Target, a sigma-70 family RNA polymerase sigma factor from Nonomuraea: MPVLNLAFEQLTAEELLAELADPQITEMRAVRVRERLVEMHEGLVSEVTRRYRFRGEPMEDLRQAAYVGLMKAVNGFDPELGHEFRGYAMITMTGEVKRHFRDRTWAIRVP

Starting nanobody binder, numbered sequentially along its chain: QVQLQESGGGLVQAGGSLRLSCAASGTTVIIELMGWYRQAPGKERELVAGIFYRGRAFYADSVKSRFTISRDNAKNTVYLQMNSLKPEDTAVYYCAAFIFGKKLETYWGQGTQVTVSS

Predicted structure:
């Protein structure tokens, strides 16, 4: 790995989130930072999908909903509000999974 | 006004291969997440694979090791290489695109039929 790549890979989640909060960040840098943050938090996706795996949805759909939620959390987190990112991300991913259940039609059984 | 156009579906014998393509048009913003879903008759739509802009991919367990998702960012196109096809892979395959701006925007293609005969 080139030295510059090593420097990016050494940034902490907190440093990466601070970069995203900077309104001057470029689109390409933001995409790189968001993808790194998702990679660093893959364990949270697994945690959320385990919580909902017995609710009648394929695990694959739950994982996708959780990934969307994680991306929303990464894009929407404000480090200056004093919240922990992990907690915010779990709430956001859980909300996205619940929205997925509401948008799927349980009403096939109930007109 | 993002439009997704799938191609590459068709009829193939079990054990065969197909490559699906999905071209996105109508946007200049980066499409950070693209993916493939499928729906068999009488079943709910399910995720097959997804891929982030920088190439990180994820797969449904049922297709892991047999399918490979990739993307060409210069063409705004995502591909699904499907190897070792089985009759249970028979479905309409849909392309999806996710744009993360102020709010999530989700776009779907029209779908392309894949039929795997035994």
């Amino acid at each position: 790995m080139p030295v510059l790549n090593l420097a990016f890979e050494q940034l902490t989640a907190e440093e990466l989130l601070a970069e995203l909060a900077d309104p001057q960040i470029t689109e390409m840098r933001a995409v790189r930072v968001r993808e790194r943050l998702v990679e660093m938090h893959e364990g949270l996706v697994s945690e959320v999908t385990r919580r909902y795996r017995f609710r009648g949805e394929p695990m694959e759909d739950l994982r996708q909903a959780a990934y969307v939620g994680l991306m929303k959390a990464v894009n929407g987190f404000d480090p200056e509000l004093g919240h922990e990112f992990r907690g915010y991300a779990m709430i956001t991913m859980t909300g996205e999974v619940k929205r997925h259940f509401r948008d799927r039609t349980w009403a096939i059984r109930v007109p | 006004q993002v439009q997704l156009q799938e191609s590459g579906g068709g009829l193939v014998q079990a054990g065969g291969s197909l490559r699906l393509s999905c071209a996105a048009s109508g946007t200049t913003v980066i499409i950070e997440l693209m993916g493939w879903y499928r729906q068999a008759p009488g079943k709910e739509r399910e995720l097959v694979a997804g891929i982030f802009y920088r190439g990180r991919a994820f797969y449904a367990d049922s297709v892991k090791s047999r399918f490979t998702i990739s993307r060409d960012n210069a063409k705004n196109t995502v591909y699904l290489q499907m190897n070792s096809l089985k009759p249970e892979d028979t479905a309409v395959y849909y392309c999806a695109a996710f744009i993360f701006g102020k709010k999530l925007e989700t776009y779907w293609g029209q779908g392309t039929q894949v039929t795997v005969s035994s």

All structures and binding outcomes here are a model's predictions, not measurements.

## Trial 1

The binder receives E32V in CDR1, with R56E and Y59R in CDR2. Its E32 forms a salt bridge with target R34 and touches V31 and M71, its R56 pairs with target E42, and its Y59 has no steady contact.

The variant ranks lower than the starting design and is dropped. The model cannot place it confidently, but both salt bridges are presumably lost, and the new glutamate may be repelled by target E42.

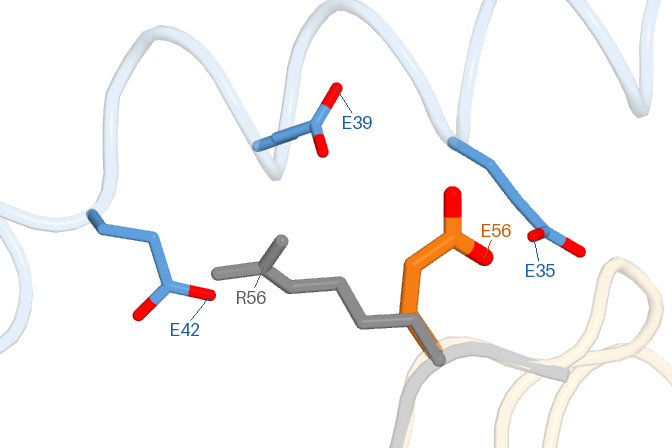
R56E, overlaid on the earlier pose near target E35, E39 and E42, with the old side chain gray, the new one orange and target residues blue. Dashes in these pictures mark polar contacts in a single prediction; some don't hold up in repeat predictions, and the text doesn't count them.

## Trial 2

The mutations are L33M, F52I and R56Y. Binder L33 has no steady partner, F52 lies against target E35, Y67 and M71, and binder R56 bridges to target E42.

This design scores far below the start and is discarded. No reliable pose emerges. Losing the salt bridge while reshaping the nearby packing may be responsible.

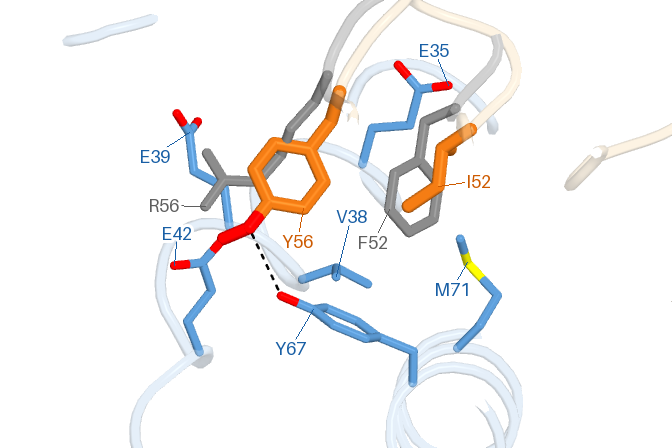
R56Y and F52I beside target E35, E42, Y67 and M71.

## Trial 3

I30Y and E32F alter CDR1, and G101T alters CDR3. Binder I30 touches target E27, M28 and V31, binder E32 pairs with target R34, and binder G101 makes a backbone hydrogen bond to target N75.

The variant is expected to be a much weaker binder and is not kept. Its placement is uncertain, though phenylalanine cannot replace the salt bridge, and the larger side chains may crowd the target helices.

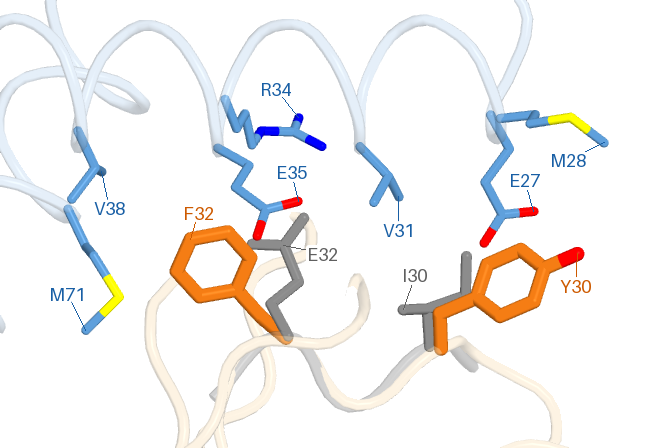
E32F and I30Y near target E27, M28, V31 and R34.

## Trial 4

This trial combines V29I, F52V and G55S. Binder V29 grazes target E27, binder F52 rests on target E35, Y67 and M71, and binder G55 has no steady contact.

The ranking is about unchanged, and the starting design stays. Binder V52 retains target Y67 and M71, while binder I29 takes over packing against target E27 as I30 loses it. New contacts from binder L33 and Y53 may help offset the smaller side chain at 52.

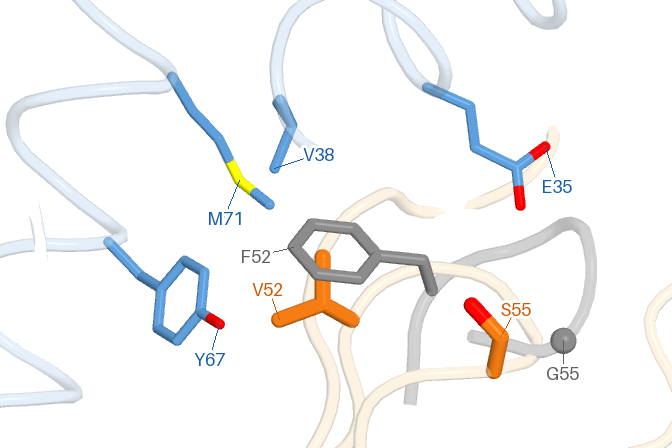
F52V and G55S with target E35, V38, Y67 and M71.

## Trial 5

The binder receives R54V, R56L and F98Y. Its R54 touches target V31, R32 and E35, placing its positive charge near that of R32. Binder R56 pairs with target E42, and binder F98 only brushes target Q64.

The variant ranks far higher and becomes the best design so far. Binder V54 keeps contact with target R32 and E35 without the like charge. Binder L56 trades the salt bridge for packing against target E35, V38 and E39, and binder G55 and L56 gain backbone hydrogen bonds to E35. Binder Y98 hydrogen-bonds to target Q64 and touches V68.

Less repulsion, a better-seated CDR2 and the added hydroxyl plausibly outweigh the backbone hydrogen bonds lost at binder I30 and G101, although no single mutation can be credited.

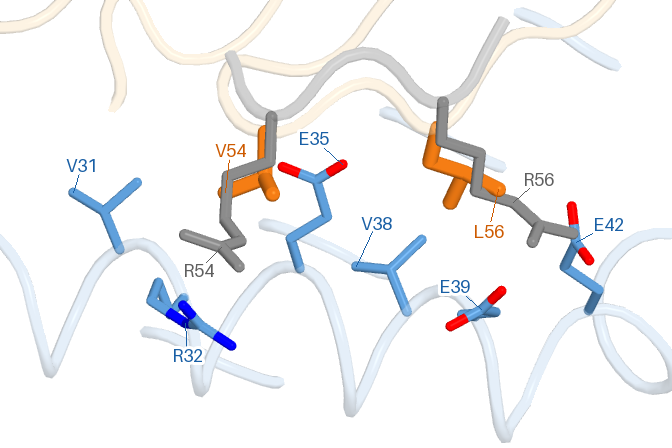
R56L and R54V beside target R32, E35, V38, E39 and E42.

## Trial 6

E32Y, L33F and Y98W are made on this new background. Binder E32 bridges to target R34, binder L33 grazes target Q64, and binder Y98 engages target Q64 and V68.

The mutations are predicted to destabilize the complex greatly and are dropped. Without a dependable pose, the lost charge pair and crowding by larger rings are only possible explanations.

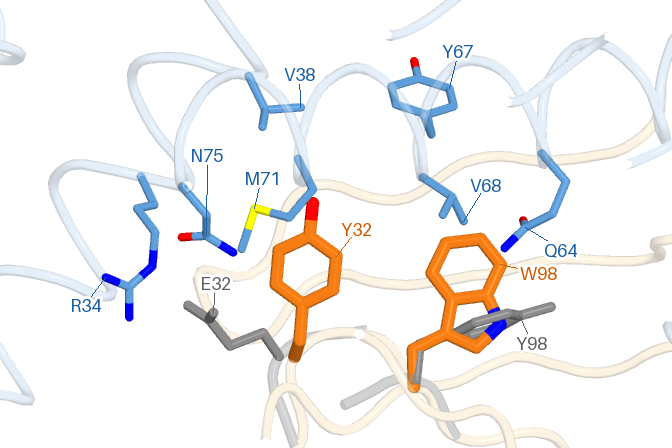
E32Y and Y98W, overlaid on the earlier pose near target R34, Q64, V68 and M71.

## Trial 7

The mutations are L33I, F58Y and Y98S. Binder L33 lightly touches target Q64, binder F58 lies against target Y67, and binder Y98 contacts target Q64 and V68.

The variant scores far below the best design so far and is set aside. Binder Y58 gains a hydrogen bond to target Q64, but I33 and S98 have no steady contacts, and binder L104 leaves target K72. Serine is probably too short to stand in for tyrosine.

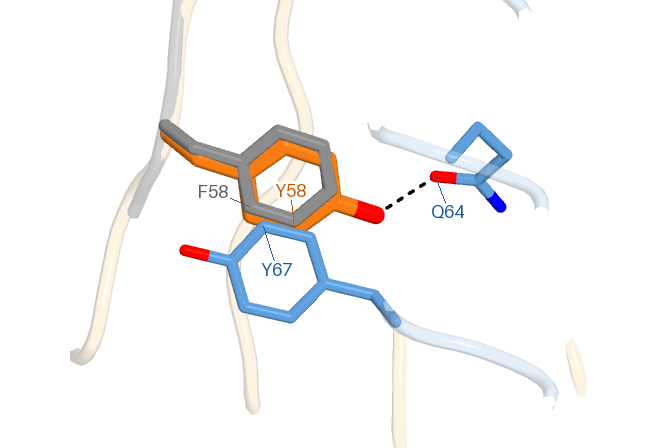
F58Y with target Q64 and Y67.

## Trial 8

L56R restores the original arginine, alongside A57T and E105R. Binder L56 sits against target E35, V38 and E39, whereas binder A57 and E105 have no steady partners.

By the model, this variant is much less likely to bind, so leucine stays. Binder R56 regains the salt bridge with target E42 and hydrogen-bonds to Y67, but binder positions 55 and 56 lose their backbone bonds to target E35. The other new residues make no steady contact, suggesting that close seating of the loop matters more than this charge pair.

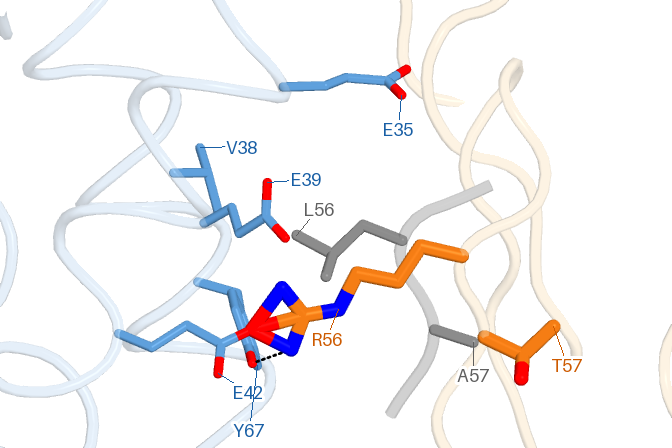
L56R and A57T near target E35, V38, E42 and Y67.

## Trial 9

F52Y, F58Y and Y98L are tested together. Binder F52 touches target E35, V38 and Y67, binder F58 also meets Y67, and binder Y98 hydrogen-bonds to target Q64.

The design ranks far lower and is discarded. Its pose is unresolved. Leucine cannot supply the side-chain hydrogen bond at 98, and a hydroxyl at 52 may fit poorly.

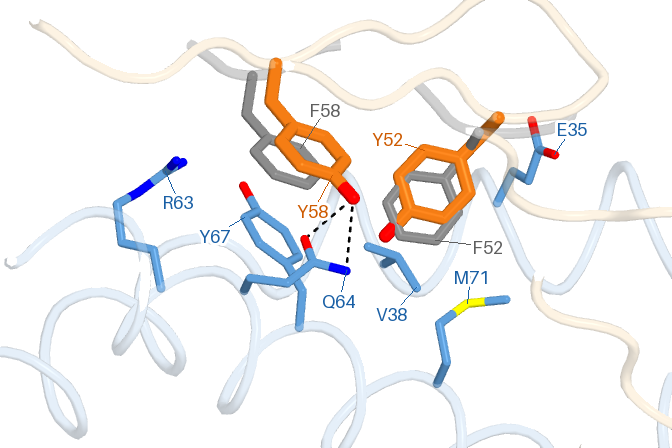
F52Y and F58Y beside target E35, V38, Q64 and Y67.

## Trial 10

The binder receives E32W, G55K and L56H. Its E32 pairs with target R34, while its G55 and L56 make backbone hydrogen bonds to target E35.

Much weaker binding is predicted, and none of the mutations is kept. The model settles on no clear pose, but removing the salt bridge while adding bulk and polarity to CDR2 could disturb both loops.

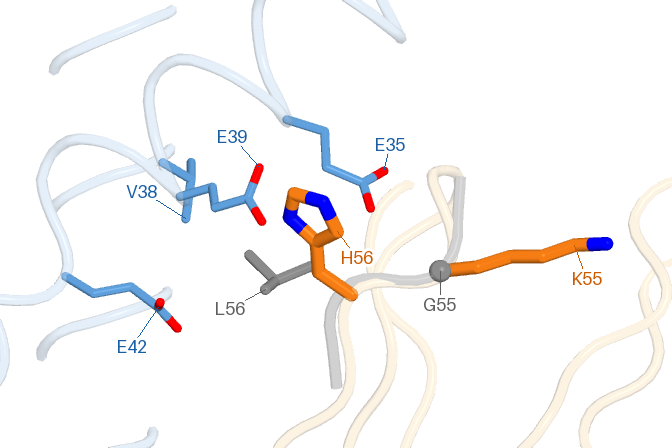
L56H and G55K, overlaid on the earlier pose near target E35, V38, E39 and E42.

## Trial 11

F52L, Y53L and F58I replace CDR2 rings with aliphatic side chains. Binder F52 and F58 both touch target Y67, and binder Y53 covers target M28 and V31.

The variant scores far below the best design so far and is dropped. No trustworthy placement is available, although the combined loss of broad packing surfaces is a likely cause.

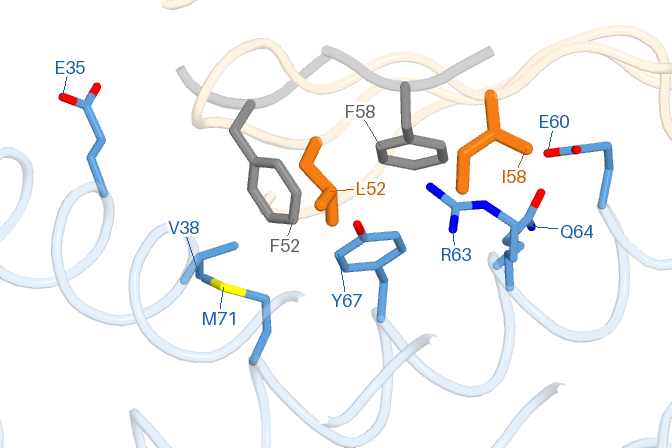
F52L and F58I with target E35, V38, Q64 and Y67.

## Trial 12

The mutations are I30K, Y53G and L56M. Binder I30 touches target E27 and V31, binder Y53 touches target M28 and V31, and binder L56 lies along target E35, V38 and E39.

This set is predicted to destabilize the complex severely and is not retained. The pose is uncertain, but the changes at 30 and 53 may strip hydrophobic cover from target V31.

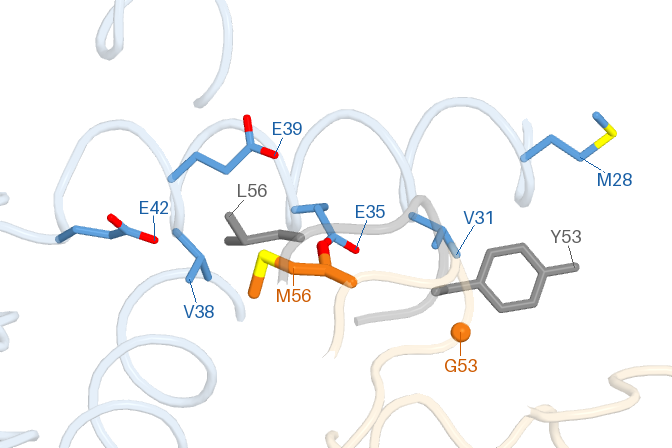
L56M and Y53G near target M28, V31, E35 and V38.

## Trial 13

L56M returns with E32N and F100H. Binder L56 rests near target V38, binder E32 bridges to target R34, and binder F100 lies on target V68 and M71.

The variant ranks far lower and is discarded. It cannot be placed reliably. Asparagine lacks the charge to complement target R34, and histidine probably suits the nonpolar patch less well than phenylalanine.

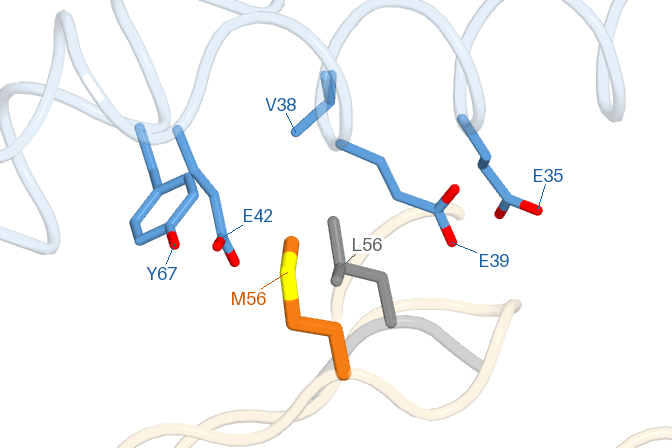
L56M beside target E35, V38 and E39.

## Trial 14

This trial makes I30N, G55H and F58I. Binder I30 contacts target E27 and V31, binder G55 has a backbone bond to target E35, and binder F58 meets target Y67.

The model finds binding much less likely, and the variant is dropped. Binder N30 only skims its partners, while H55 keeps the backbone bond and I58 touches target Q64 and Y67. Binder Y53 gains packing, but Y37, E44 and F52 lose some. A looser CDR1 and a shifted interface may explain the decline.

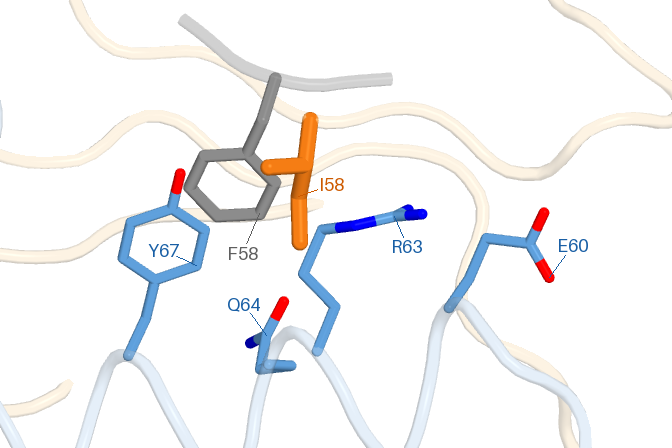
F58I with target E60, R63, Q64 and Y67.

## Trial 15

E32V, G55A and F58L change binder residues that respectively pair with target R34, hydrogen-bond to E35 and touch Y67.

The result is expected to be a far weaker binder and is set aside. No firm pose supports an explanation, though the missing salt bridge is again a candidate.

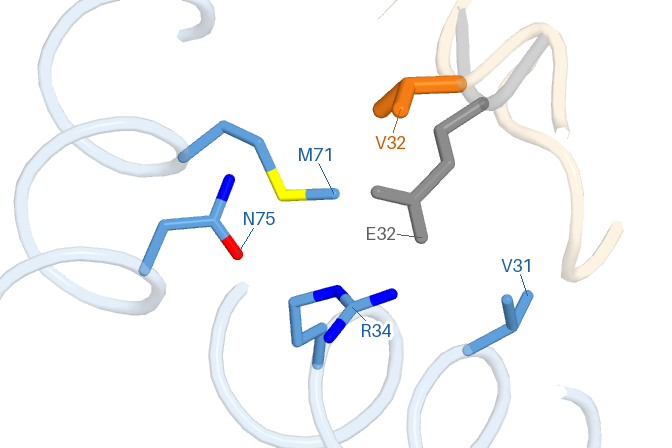
E32V, overlaid on the earlier pose near target V31, R34 and M71.

## Trial 16

The binder receives E32Y, L33K and F52L. Its E32 bridges to target R34, its L33 brushes target Q64, and its F52 lies against target E35, V38 and Y67.

The variant scores far below the best design so far and is not kept. Its geometry is uncertain, but removing an acid and adding a neighbouring lysine may disfavor the approach to target R34.

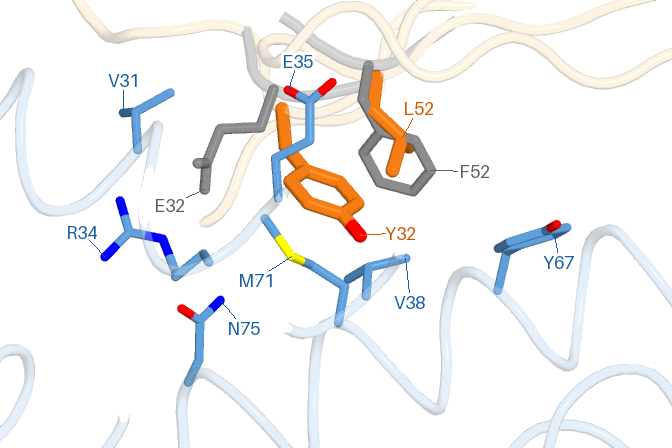
E32Y and F52L, overlaid on the earlier pose near target R34, E35, V38 and Y67.

## Trial 17

The mutations are V54D, F58Y and F100M. Binder V54 touches target R32 and E35, binder F58 touches target Y67, and binder F100 covers target V68 and M71.

This design ranks far lower and is dropped. The model offers no dependable pose. Aspartate may be repelled by target E35, and methionine may cover the nonpolar patch less effectively.

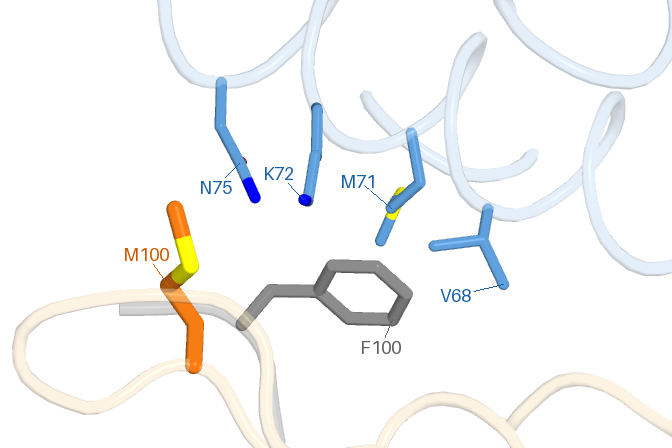
F100M, overlaid on the earlier pose near target V68, M71, K72 and N75.

## Trial 18

F58Y is now combined with V29F and K102G. Binder F58 rests on target Y67, while binder V29 and K102 have no steady contacts.

The variant ranks higher and replaces the best design so far. Binder Y58 keeps target Y67 and adds packing and a hydrogen bond to Q64, whereas binder F29 and G102 still lack steady partners. The hydroxyl is the likeliest contributor, though indirect effects of the other mutations are possible. The earlier declines involving F58Y therefore probably reflect its companion mutations.

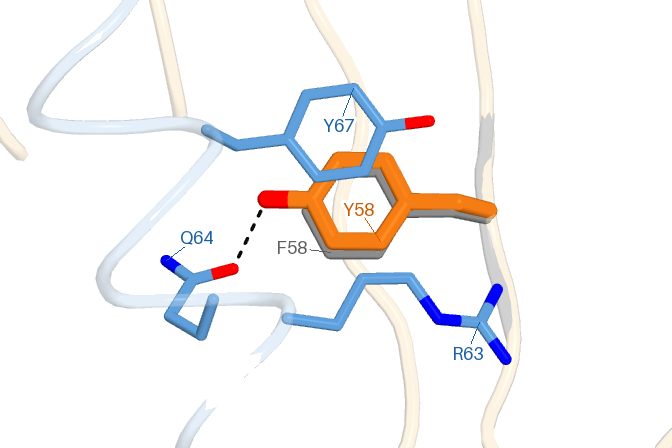
F58Y beside target R63, Q64 and Y67.

## The resulting design

The best design overall comes from trial 18. It carries V29F, R54V, R56L, F58Y, F98Y and K102G, ranks far above the start and has a confidently predicted interface.

Final sequence: QVQLQESGGGLVQAGGSLRLSCAASGTTFIIELMGWYRQAPGKERELVAGIFYVGLAYYADSVKSRFTISRDNAKNTVYLQMNSLKPEDTAVYYCAAYIFGGKLETYWGQGTQVTVSS

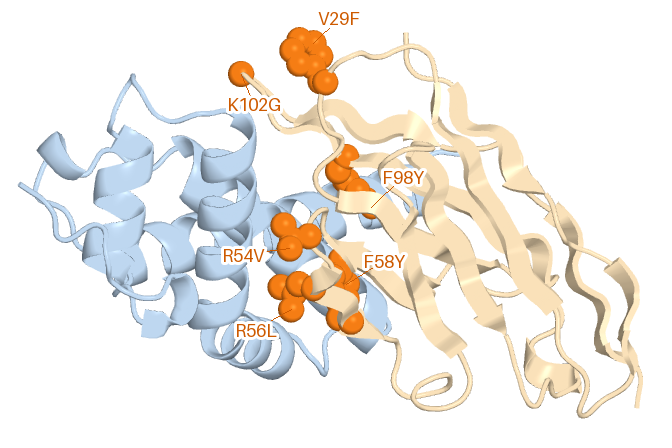
The final complex, with the target pale blue, the binder pale orange and side chains that differ from the start as orange spheres.

## What the predictions favor

The predictions favor a CDR2 seated closely on target E35 through backbone hydrogen bonds from binder positions 53 to 56. Uncharged, aliphatic V54 and L56 suit this arrangement, with glycine between them. Tyrosines at binder 58 and 98 hydrogen-bond to target Q64 while packing against Y67 and V68, respectively.

Binder I30 and Y53 provide hydrophobic cover for target V31, and binder F52 and F100 do so around target M71, although valine is tolerated at 52 in one combination. An acid appears preferred at binder 32, opposite target R34, since every variant replacing it ranks lower. In the framework, binder E44 pairs with target R104, and binder L47 lies against target E60 and Q64.

The predictions argue against charges at binder 54 and 56, polar replacements at 30 and 100, replacing Y98, and removing the CDR2 rings together. Because every trial changes several residues, each of these preferences remains an inference.